Side-chain replacements in a nanobody against a Hyphomicrobiales surface antigen domain

The target is a surface antigen domain-containing protein from Hyphomicrobiales.

Target sequence: MTGRLTGGLVGDRSKSRAASETVSAAAAALYAAWQVDDLGRQLDDGDRRLAAEADFVALETGGAGIARDWHNPATGRHGQVTPGPAYAVNQYTCRDFVDAVVVDSRRETRRSTACRQPDGSWRPIS

Starting nanobody, numbered sequentially rather than by an antibody scheme: DVQLQESGGGLVQAGGSLRLSCAASGSIFSIGALGWWRQAPGKEREFVARIVSGRPIRLADSVKGRFTISIDSAENTLALQMNRLKPEDTAVYYCFALDNGFYWGQGTQVTVSS

In silico complex, binder last:
């Protein structure tokens, strides 16, 4: 199922058409976490969507310690996400991960934890 | 299903301390992750602190050095010790658990007067 999952997210109508105007359903919780994060508030919605999709791909398929980059051509902002090893929390697979973003010539990082849901999405537990 | 009940909230002057408790149904040690989130009026729920089995404790940067999270095995509760409270800490505090699902308590109000 596709399409309908692309609508309704905050403030994205003015964002670049080259980047997705919405996030995938699988990355929705990761995107929501960026919107309330202090570092995420320094980004625009296009940046947050790209970062959240990169987070999802890193968590779902990335090797531990292997960084995955994102770049927003509309804003010139960029970052990377590095997942840690997967571990079990009861029935859930969880991973720590580190996001790095360059904002106003400052390199900022945040450390997070997310757990894979039965529907294939990843939900932060911070 | 895990049921969670917070207690210990209240009104306190800035600089004061409160200790929150979260009682869990079943053994708290069988729960894989536990933590605290908070929601201030007109704001979204934000992370405060958590314990994940086998992993280091994590606290939000805004509370590091002031808040401590712990498990009281004798009481079967999760605790949040809050010291040097600021008006900005005013919020409803929610306990959460990751077990066979994600579970939240009903919340306890903490109000820090200036």
């Amino acid at each position: 199922m596709t399409g309908r999952l692309t609508g309704g997210l905050v403030g994205d109508r003015s964002k670049s058409r080259a980047a997705s105007e919405t996030v995938s359903a699988a990355a929705a919780a990761l995107y929501a976490a960026w919107q309330v994060d202090d570092l995420g508030r320094q980004l625009d919605d296009g940046d947050r969507r790209l970062a959240a999709e990169a987070d999802f791909v890193a968590l779902e398929t990335g090797g531990a310690g292997i960084a995955r980059d994102w770049h927003n051509p509309a804003t010139g902002r960029h970052g990377q996400v590095t997942p840690g090893p997967a571990y079990a929390v009861n029935q859930y697979t969880c991973r720590d991960f580190v996001d790095a973003v360059v904002v106003d010539s400052r390199r900022e990082t945040r450390r997070s934890t997310a757990c894979r849901q039965p529907d294939g999405s990843w939900r932060p537990i911070s | 299903d895990v049921q969670l009940q917070e207690s210990g909230g209240g009104l306190v002057q800035a600089g004061g301390s409160l200790r929150l408790s979260c009682a869990a149904s079943g053994s708290i040690f069988s729960i894989g992750a536990l933590g605290w989130w908070r929601q201030a009026p007109g704001k979204e729920r934000e992370f405060v602190a958590r314990i994940v089995s086998g992993r280091p404790i994590r606290l939000a940067d805004s509370v590091k050095g002031r808040f401590t999270i712990s498990i009281d095995s004798a009481e079967n509760t999760l605790a949040l010790q809050m010291n040097r409270l600021k008006p900005e800490d005013t919020a409803v505090y929610y306990c959460f658990a990751l077990d066979n699902g994600f579970y939240w308590g009903q919340g306890t109000q903490v109000t820090v007067s200036s």

All structures and changes in binding described here are computational predictions, and none is an experimental observation.

Round 1 makes two replacements in the starting binder, G32S in CDR1 and L98W in CDR3. G32 lies at the edge of contact with target V89 and N90, while L98 rests against target V89, Y92 and C115. The variant ranks far worse, and no reliable complex is predicted. Tryptophan may be too large for the leucine's space, or serine may crowd the glycine's position; the pair cannot separate these explanations. The starting design remains the running best.

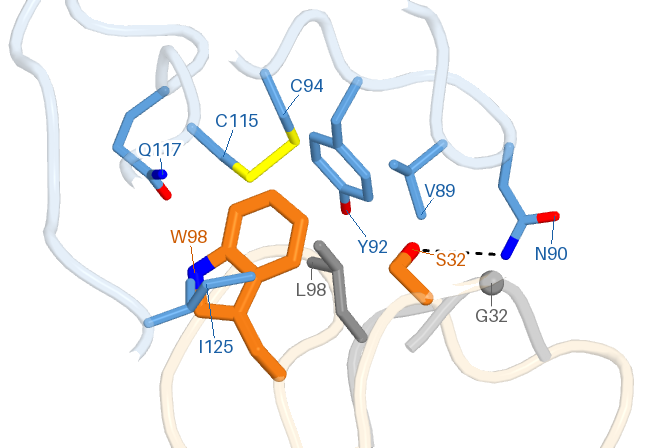
L98W and G32S near target V89, N90, Y92 and C115, overlaid on the earlier pose, with old side chains gray, new ones orange and target residues blue. Throughout, dashed lines are the polar contacts of just the one model drawn; the text goes by what most predictions agree on, which may be fewer bonds.

Round 2 tries L98I alone, at the leucine that meets target V89, Y92 and C115. Predicted affinity is higher. I98 keeps V89 and Y92 and exchanges C115 for I125. Elsewhere, binder G32 gains a backbone hydrogen bond to target N90, binder W37 reaches target I125, and binder R50 forms a salt bridge with target D96, although binder R58 loses its bond to the target S126 backbone. Isoleucine is as large as leucine but branches nearer the backbone, which may seat the binder better on this hydrophobic patch. L98I joins the running best.

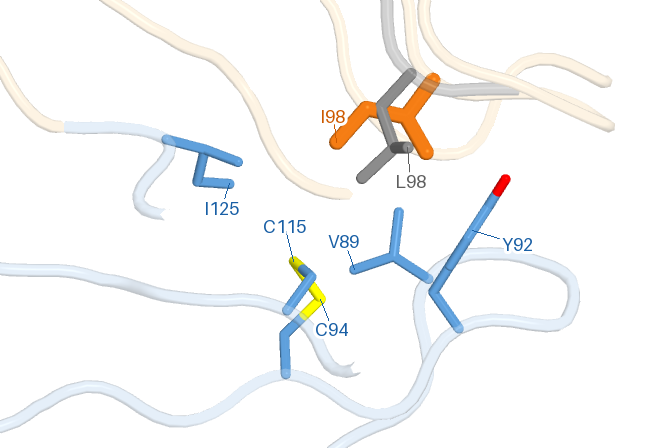
L98I with target V89, Y92, C115 and I125.

Round 3 replaces two CDR2 arginines, with R55G and R58I. R55 lies against target Y87, R58 lies against target R111 and hydrogen-bonds to T113, and both form salt bridges with target D96. Computed binding goes down, and the binder adopts a different pose. G55 makes no lasting contact, while I58 meets target Y87 and V89. Removing both positive charges near the aspartate probably costs more than the new hydrophobic contacts return. Neither replacement is kept.

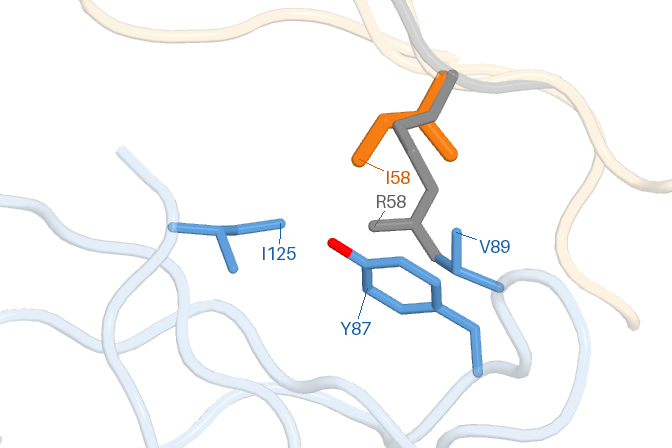
R58I with target Y87, V89 and I125, with the old binder overlaid on the new pose.

Round 4 tests D99L in CDR3, where the aspartate hydrogen-bonds to target N90. The ranking is essentially unchanged. L99 bonds to N90 through its backbone, while binder G32 loses its own bond to that residue. The acidic side chain appears dispensable, perhaps because the main chain can supply a bond instead. The running best keeps D99.

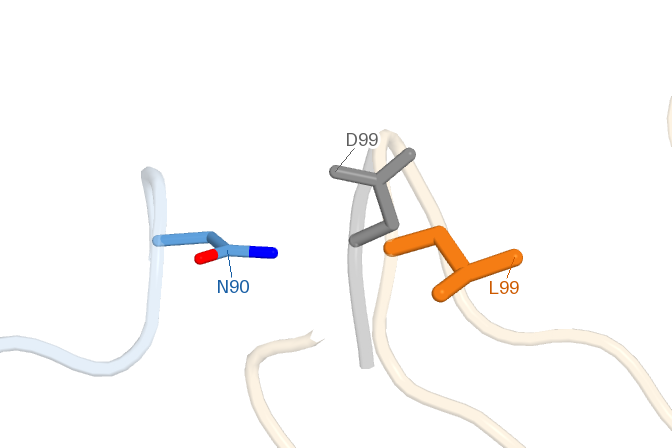
D99L beside target N90.

Round 5 combines G32F with R55I. The backbone of G32 bonds to target N90, and R55 contacts target Y87 and pairs with D96. The result is far inferior by the score, with no dependable binding pose. A phenyl ring may not fit where the CDR1 backbone approaches the target so closely, but the simultaneous loss of a salt bridge leaves the cause open. Both replacements are dropped.

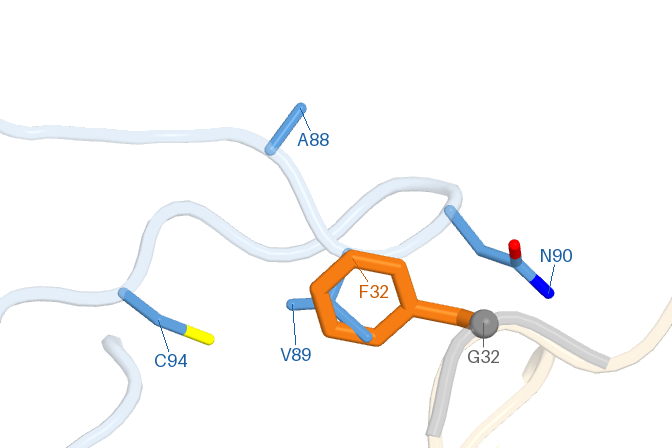
G32F near target A88, V89 and N90, overlaid on the earlier pose.

Round 6 introduces S30T and I31T in CDR1. S30 makes a backbone hydrogen bond to target N90, which I31 only grazes. The modelled interface deteriorates sharply, and the binder can no longer be placed with confidence. These modest contacts do not explain so large a loss, though a change in loop shape is possible. The running best stays as it is.

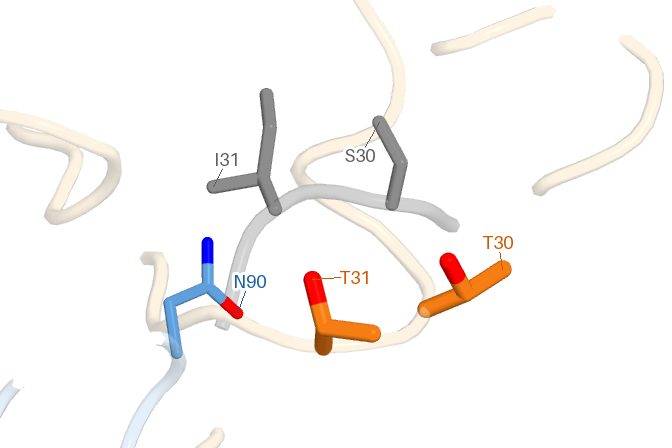
S30T and I31T near target N90, overlaid on the earlier pose.

Round 7 makes the single replacement F102M in CDR3. The phenylalanine lies against target Y92, Q117, R123 and I125. This variant ranks worse. M102 retains only Y92 and R123, suggesting that the slimmer, flexible chain covers this surface less well than the ring does in this design. The variant is set aside.

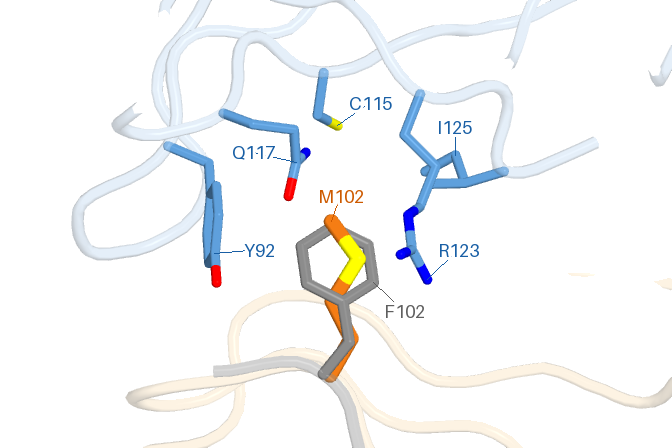
F102M with target Y92, Q117, R123 and I125.

Round 8 pairs A33F in CDR1 with F102M. A33 makes only slight contact with target V89, and F102 again starts against target Y92, Q117, R123 and I125. The modelled interface improves. F33 settles against target V89 and I125, and M102 now meets C115 and R123. Binder E44 shifts from target V36 to D37, a like charge, and bonds to the backbone of target D38, while binder S30 and G32 lose their bonds to target N90. Since F102M alone lowers the ranking, the gain points to A33F, whose ring probably fills hydrophobic space that alanine leaves open. Whether methionine helps alongside it is untested. Both replacements enter the running best.

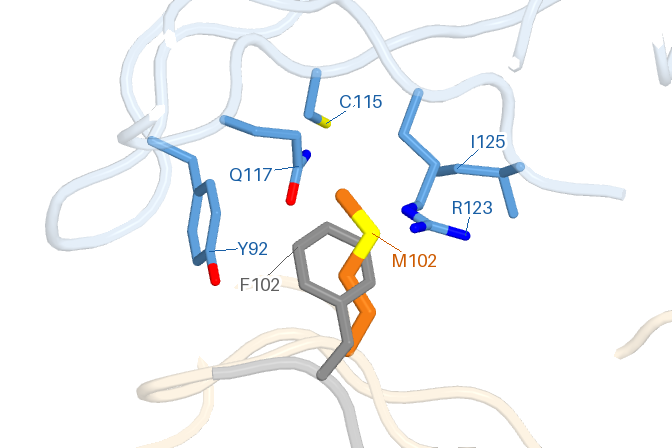
F102M with target Y92, C115, R123 and I125.

Round 9 tries F33K and I98A. Both old residues touch target V89, with F33 also reaching I125 and I98 reaching Y92. Predicted affinity is much lower, and no credible complex emerges. One replacement brings a charge to the hydrophobic patch and the other removes much of a side chain covering it, so either could be responsible. F33 and I98 stay.

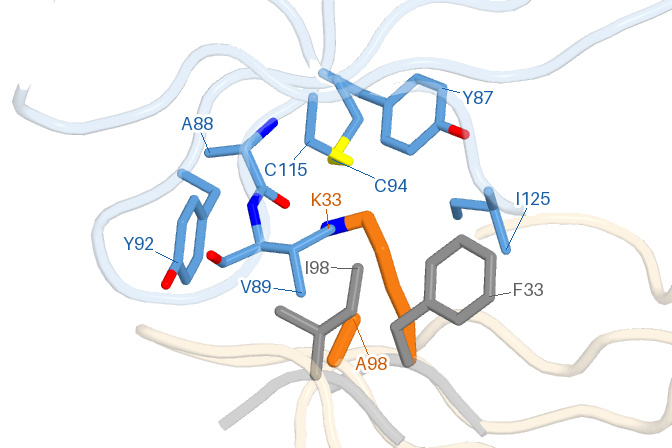
F33K and I98A near target V89, Y92 and I125, overlaid on the earlier pose.

Round 10 brings V52A in CDR2 together with I98P. V52 rests against target Y87, and I98 against target V89 and Y92. Computed binding goes down steeply, leaving the pose uncertain. Both replacements reduce hydrophobic reach, and proline also restricts the backbone, which could distort CDR3. The running best is unchanged.

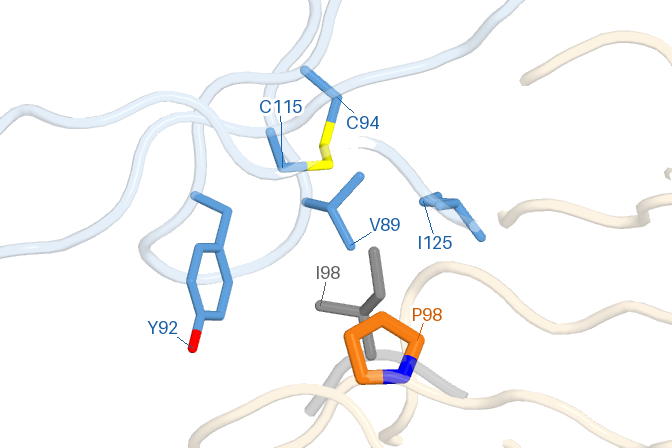
I98P near target V89, Y92 and I125, overlaid on the earlier pose.

Round 11 places aromatic rings at two polar positions, with R50F and D99Y. R50 forms a salt bridge with target D96 and a hydrogen bond to T113, while D99 bonds to target N90 through both backbone and side chain. The design ranks far worse and has no trustworthy pose. Position 99 tolerated leucine earlier, so suspicion leans toward the loss of R50, whose polar bonds phenylalanine cannot make. The bulk of tyrosine may also matter. Neither replacement is carried forward.

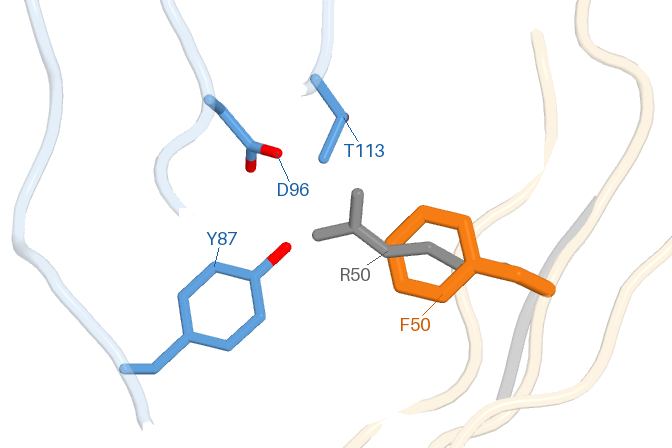
R50F near target Y87, D96 and T113, overlaid on the earlier pose.

Round 12 tests F33L with N100Y in CDR3. F33 covers target V89 and I125, and the backbone of N100 bonds to target Q91. By the score the variant is far inferior, and its placement on the target is unreliable. Leucine may fill the space less fully than phenylalanine, or tyrosine may disturb the turn of CDR3. The running best retains F33 and N100.

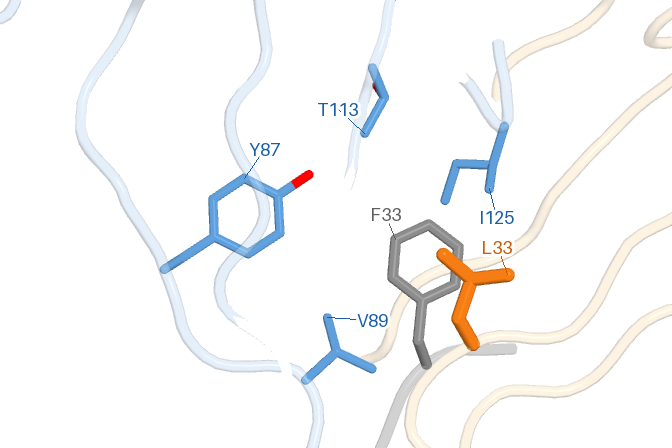
F33L near target Y87, V89 and I125.

Round 13 makes the conservative replacement R55K. In the running best, R55 touches target Y87 but no longer pairs with D96. Predicted affinity holds about level. K55 also lies against Y87, so the arginine's particular head group seems to add little here. R55 is retained.

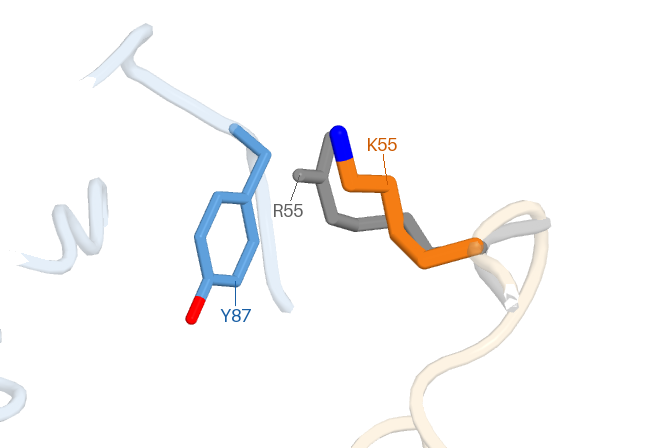
R55K beside target Y87.

Round 14 combines F96L and D99S in CDR3. Binder F96 contacts target I125, and D99 hydrogen-bonds to target N90. The modelled interface deteriorates severely, with no convincing pose. Given the earlier tolerance at position 99, the lost ring may be the larger problem, either for covering I125 or for supporting neighboring binder residues, but neither replacement is tested alone. Both are discarded.

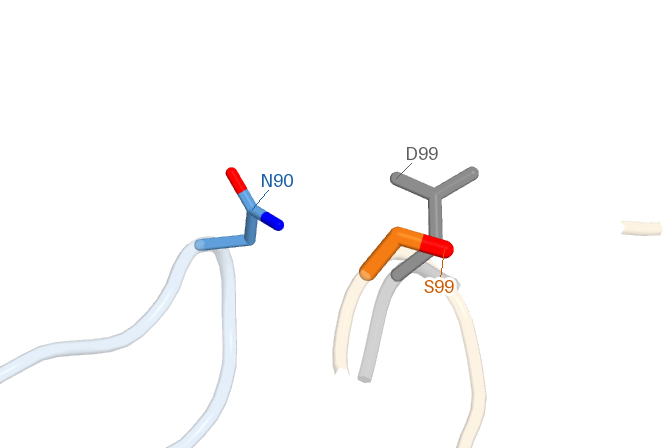
D99S beside target N90.

Round 15 introduces S30N and R58S. S30 now only brushes target N90, whereas R58 forms a salt bridge with target D96. Computed binding falls a long way, and the prediction settles on no reliable arrangement. Serine can replace neither the reach nor the charge of arginine, a plausible cause, although an effect of S30N on CDR1 cannot be excluded. The running best stands.

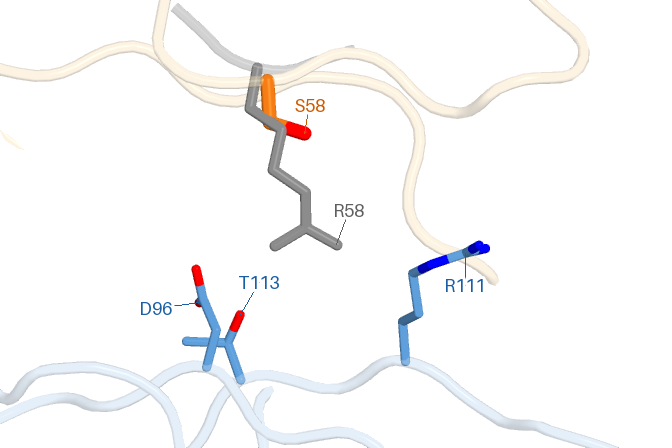
R58S near target D96, R111 and T113, overlaid on the earlier pose.

Round 16 tries R50P and R58W. Both arginines pair with target D96, and R50 also bonds to target T113. The variant ranks far worse, without a well-defined complex. It removes both salt bridges to the aspartate, and proline may additionally disrupt the binder strand that carries position 50. The two arginines are kept.

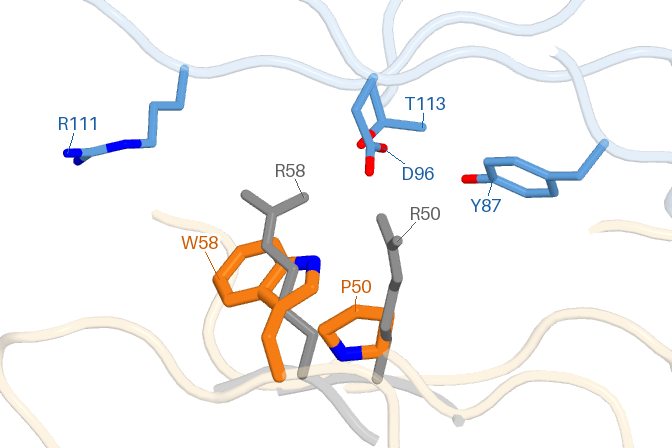
R50P and R58W near target Y87, D96, R111 and T113, overlaid on the earlier pose.

Round 17 makes the replacements R55N and D99N. R55 lies against target Y87, and D99 bonds to target N90 through backbone and side chain. Predicted affinity is higher. Both asparagines make only marginal contact, N55 with target Y87 and N99 with target N90, Q91 and Y92. However, binder S30 and G32 regain their backbone bonds to target N90, and the backbone bond of binder N100 moves from target Q91 to Y92. The benefit therefore seems indirect, perhaps from the loops settling differently, and cannot be assigned to either replacement alone. Both are carried forward.

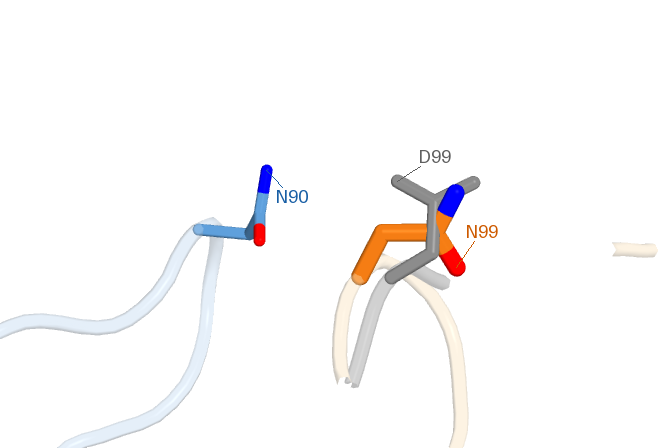
D99N beside target N90.

The best design overall is this one, carrying A33F, R55N, L98I, D99N and F102M. It ranks far better than the start, and its interface is predicted with confidence.

Final sequence: DVQLQESGGGLVQAGGSLRLSCAASGSIFSIGFLGWWRQAPGKEREFVARIVSGNPIRLADSVKGRFTISIDSAENTLALQMNRLKPEDTAVYYCFAINNGMYWGQGTQVTVSS

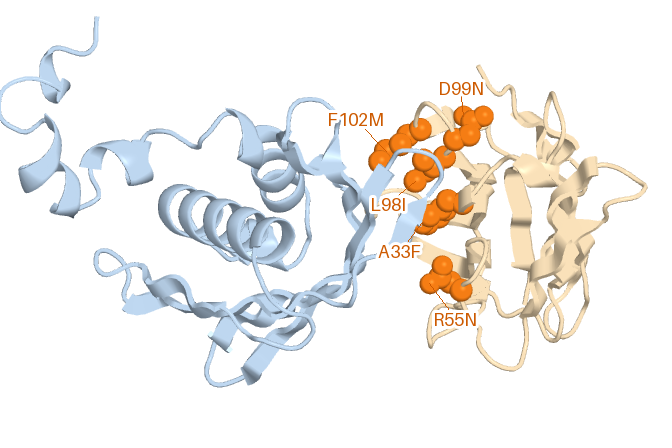
The whole final complex, with the target pale blue, the binder pale orange and the side chains that differ from the start shown as orange spheres.

The predictions favor a binder that covers target V89, Y92 and I125 with well-fitted hydrophobic side chains. The clearest evidence supports isoleucine at binder position 98 and phenylalanine at 33. Binder W37, F96, M102 and W104 also gather around target I125, and binder V52 covers target Y87. Position 102 suits a large hydrophobic residue, with methionine favored only in a design that also has F33.

Beside this patch, the predictions favor arginines at binder positions 50 and 58 to pair with target D96, with R50 also bonding to target Y87 and T113. Target N90 and Y92 are met by backbone hydrogen bonds from binder S30, G32 and N100, which argues for preserving those loop shapes. Binder positions 55 and 99 allow more freedom, and neutral asparagines at both rank best.

The designs the predictions disfavor include those that remove R50 or R58, enlarge G32, put tryptophan, alanine or proline at 98, or give up the rings at 33 or 96. Each of those changes comes paired with another, so they are cautions about combinations rather than verdicts on single residues.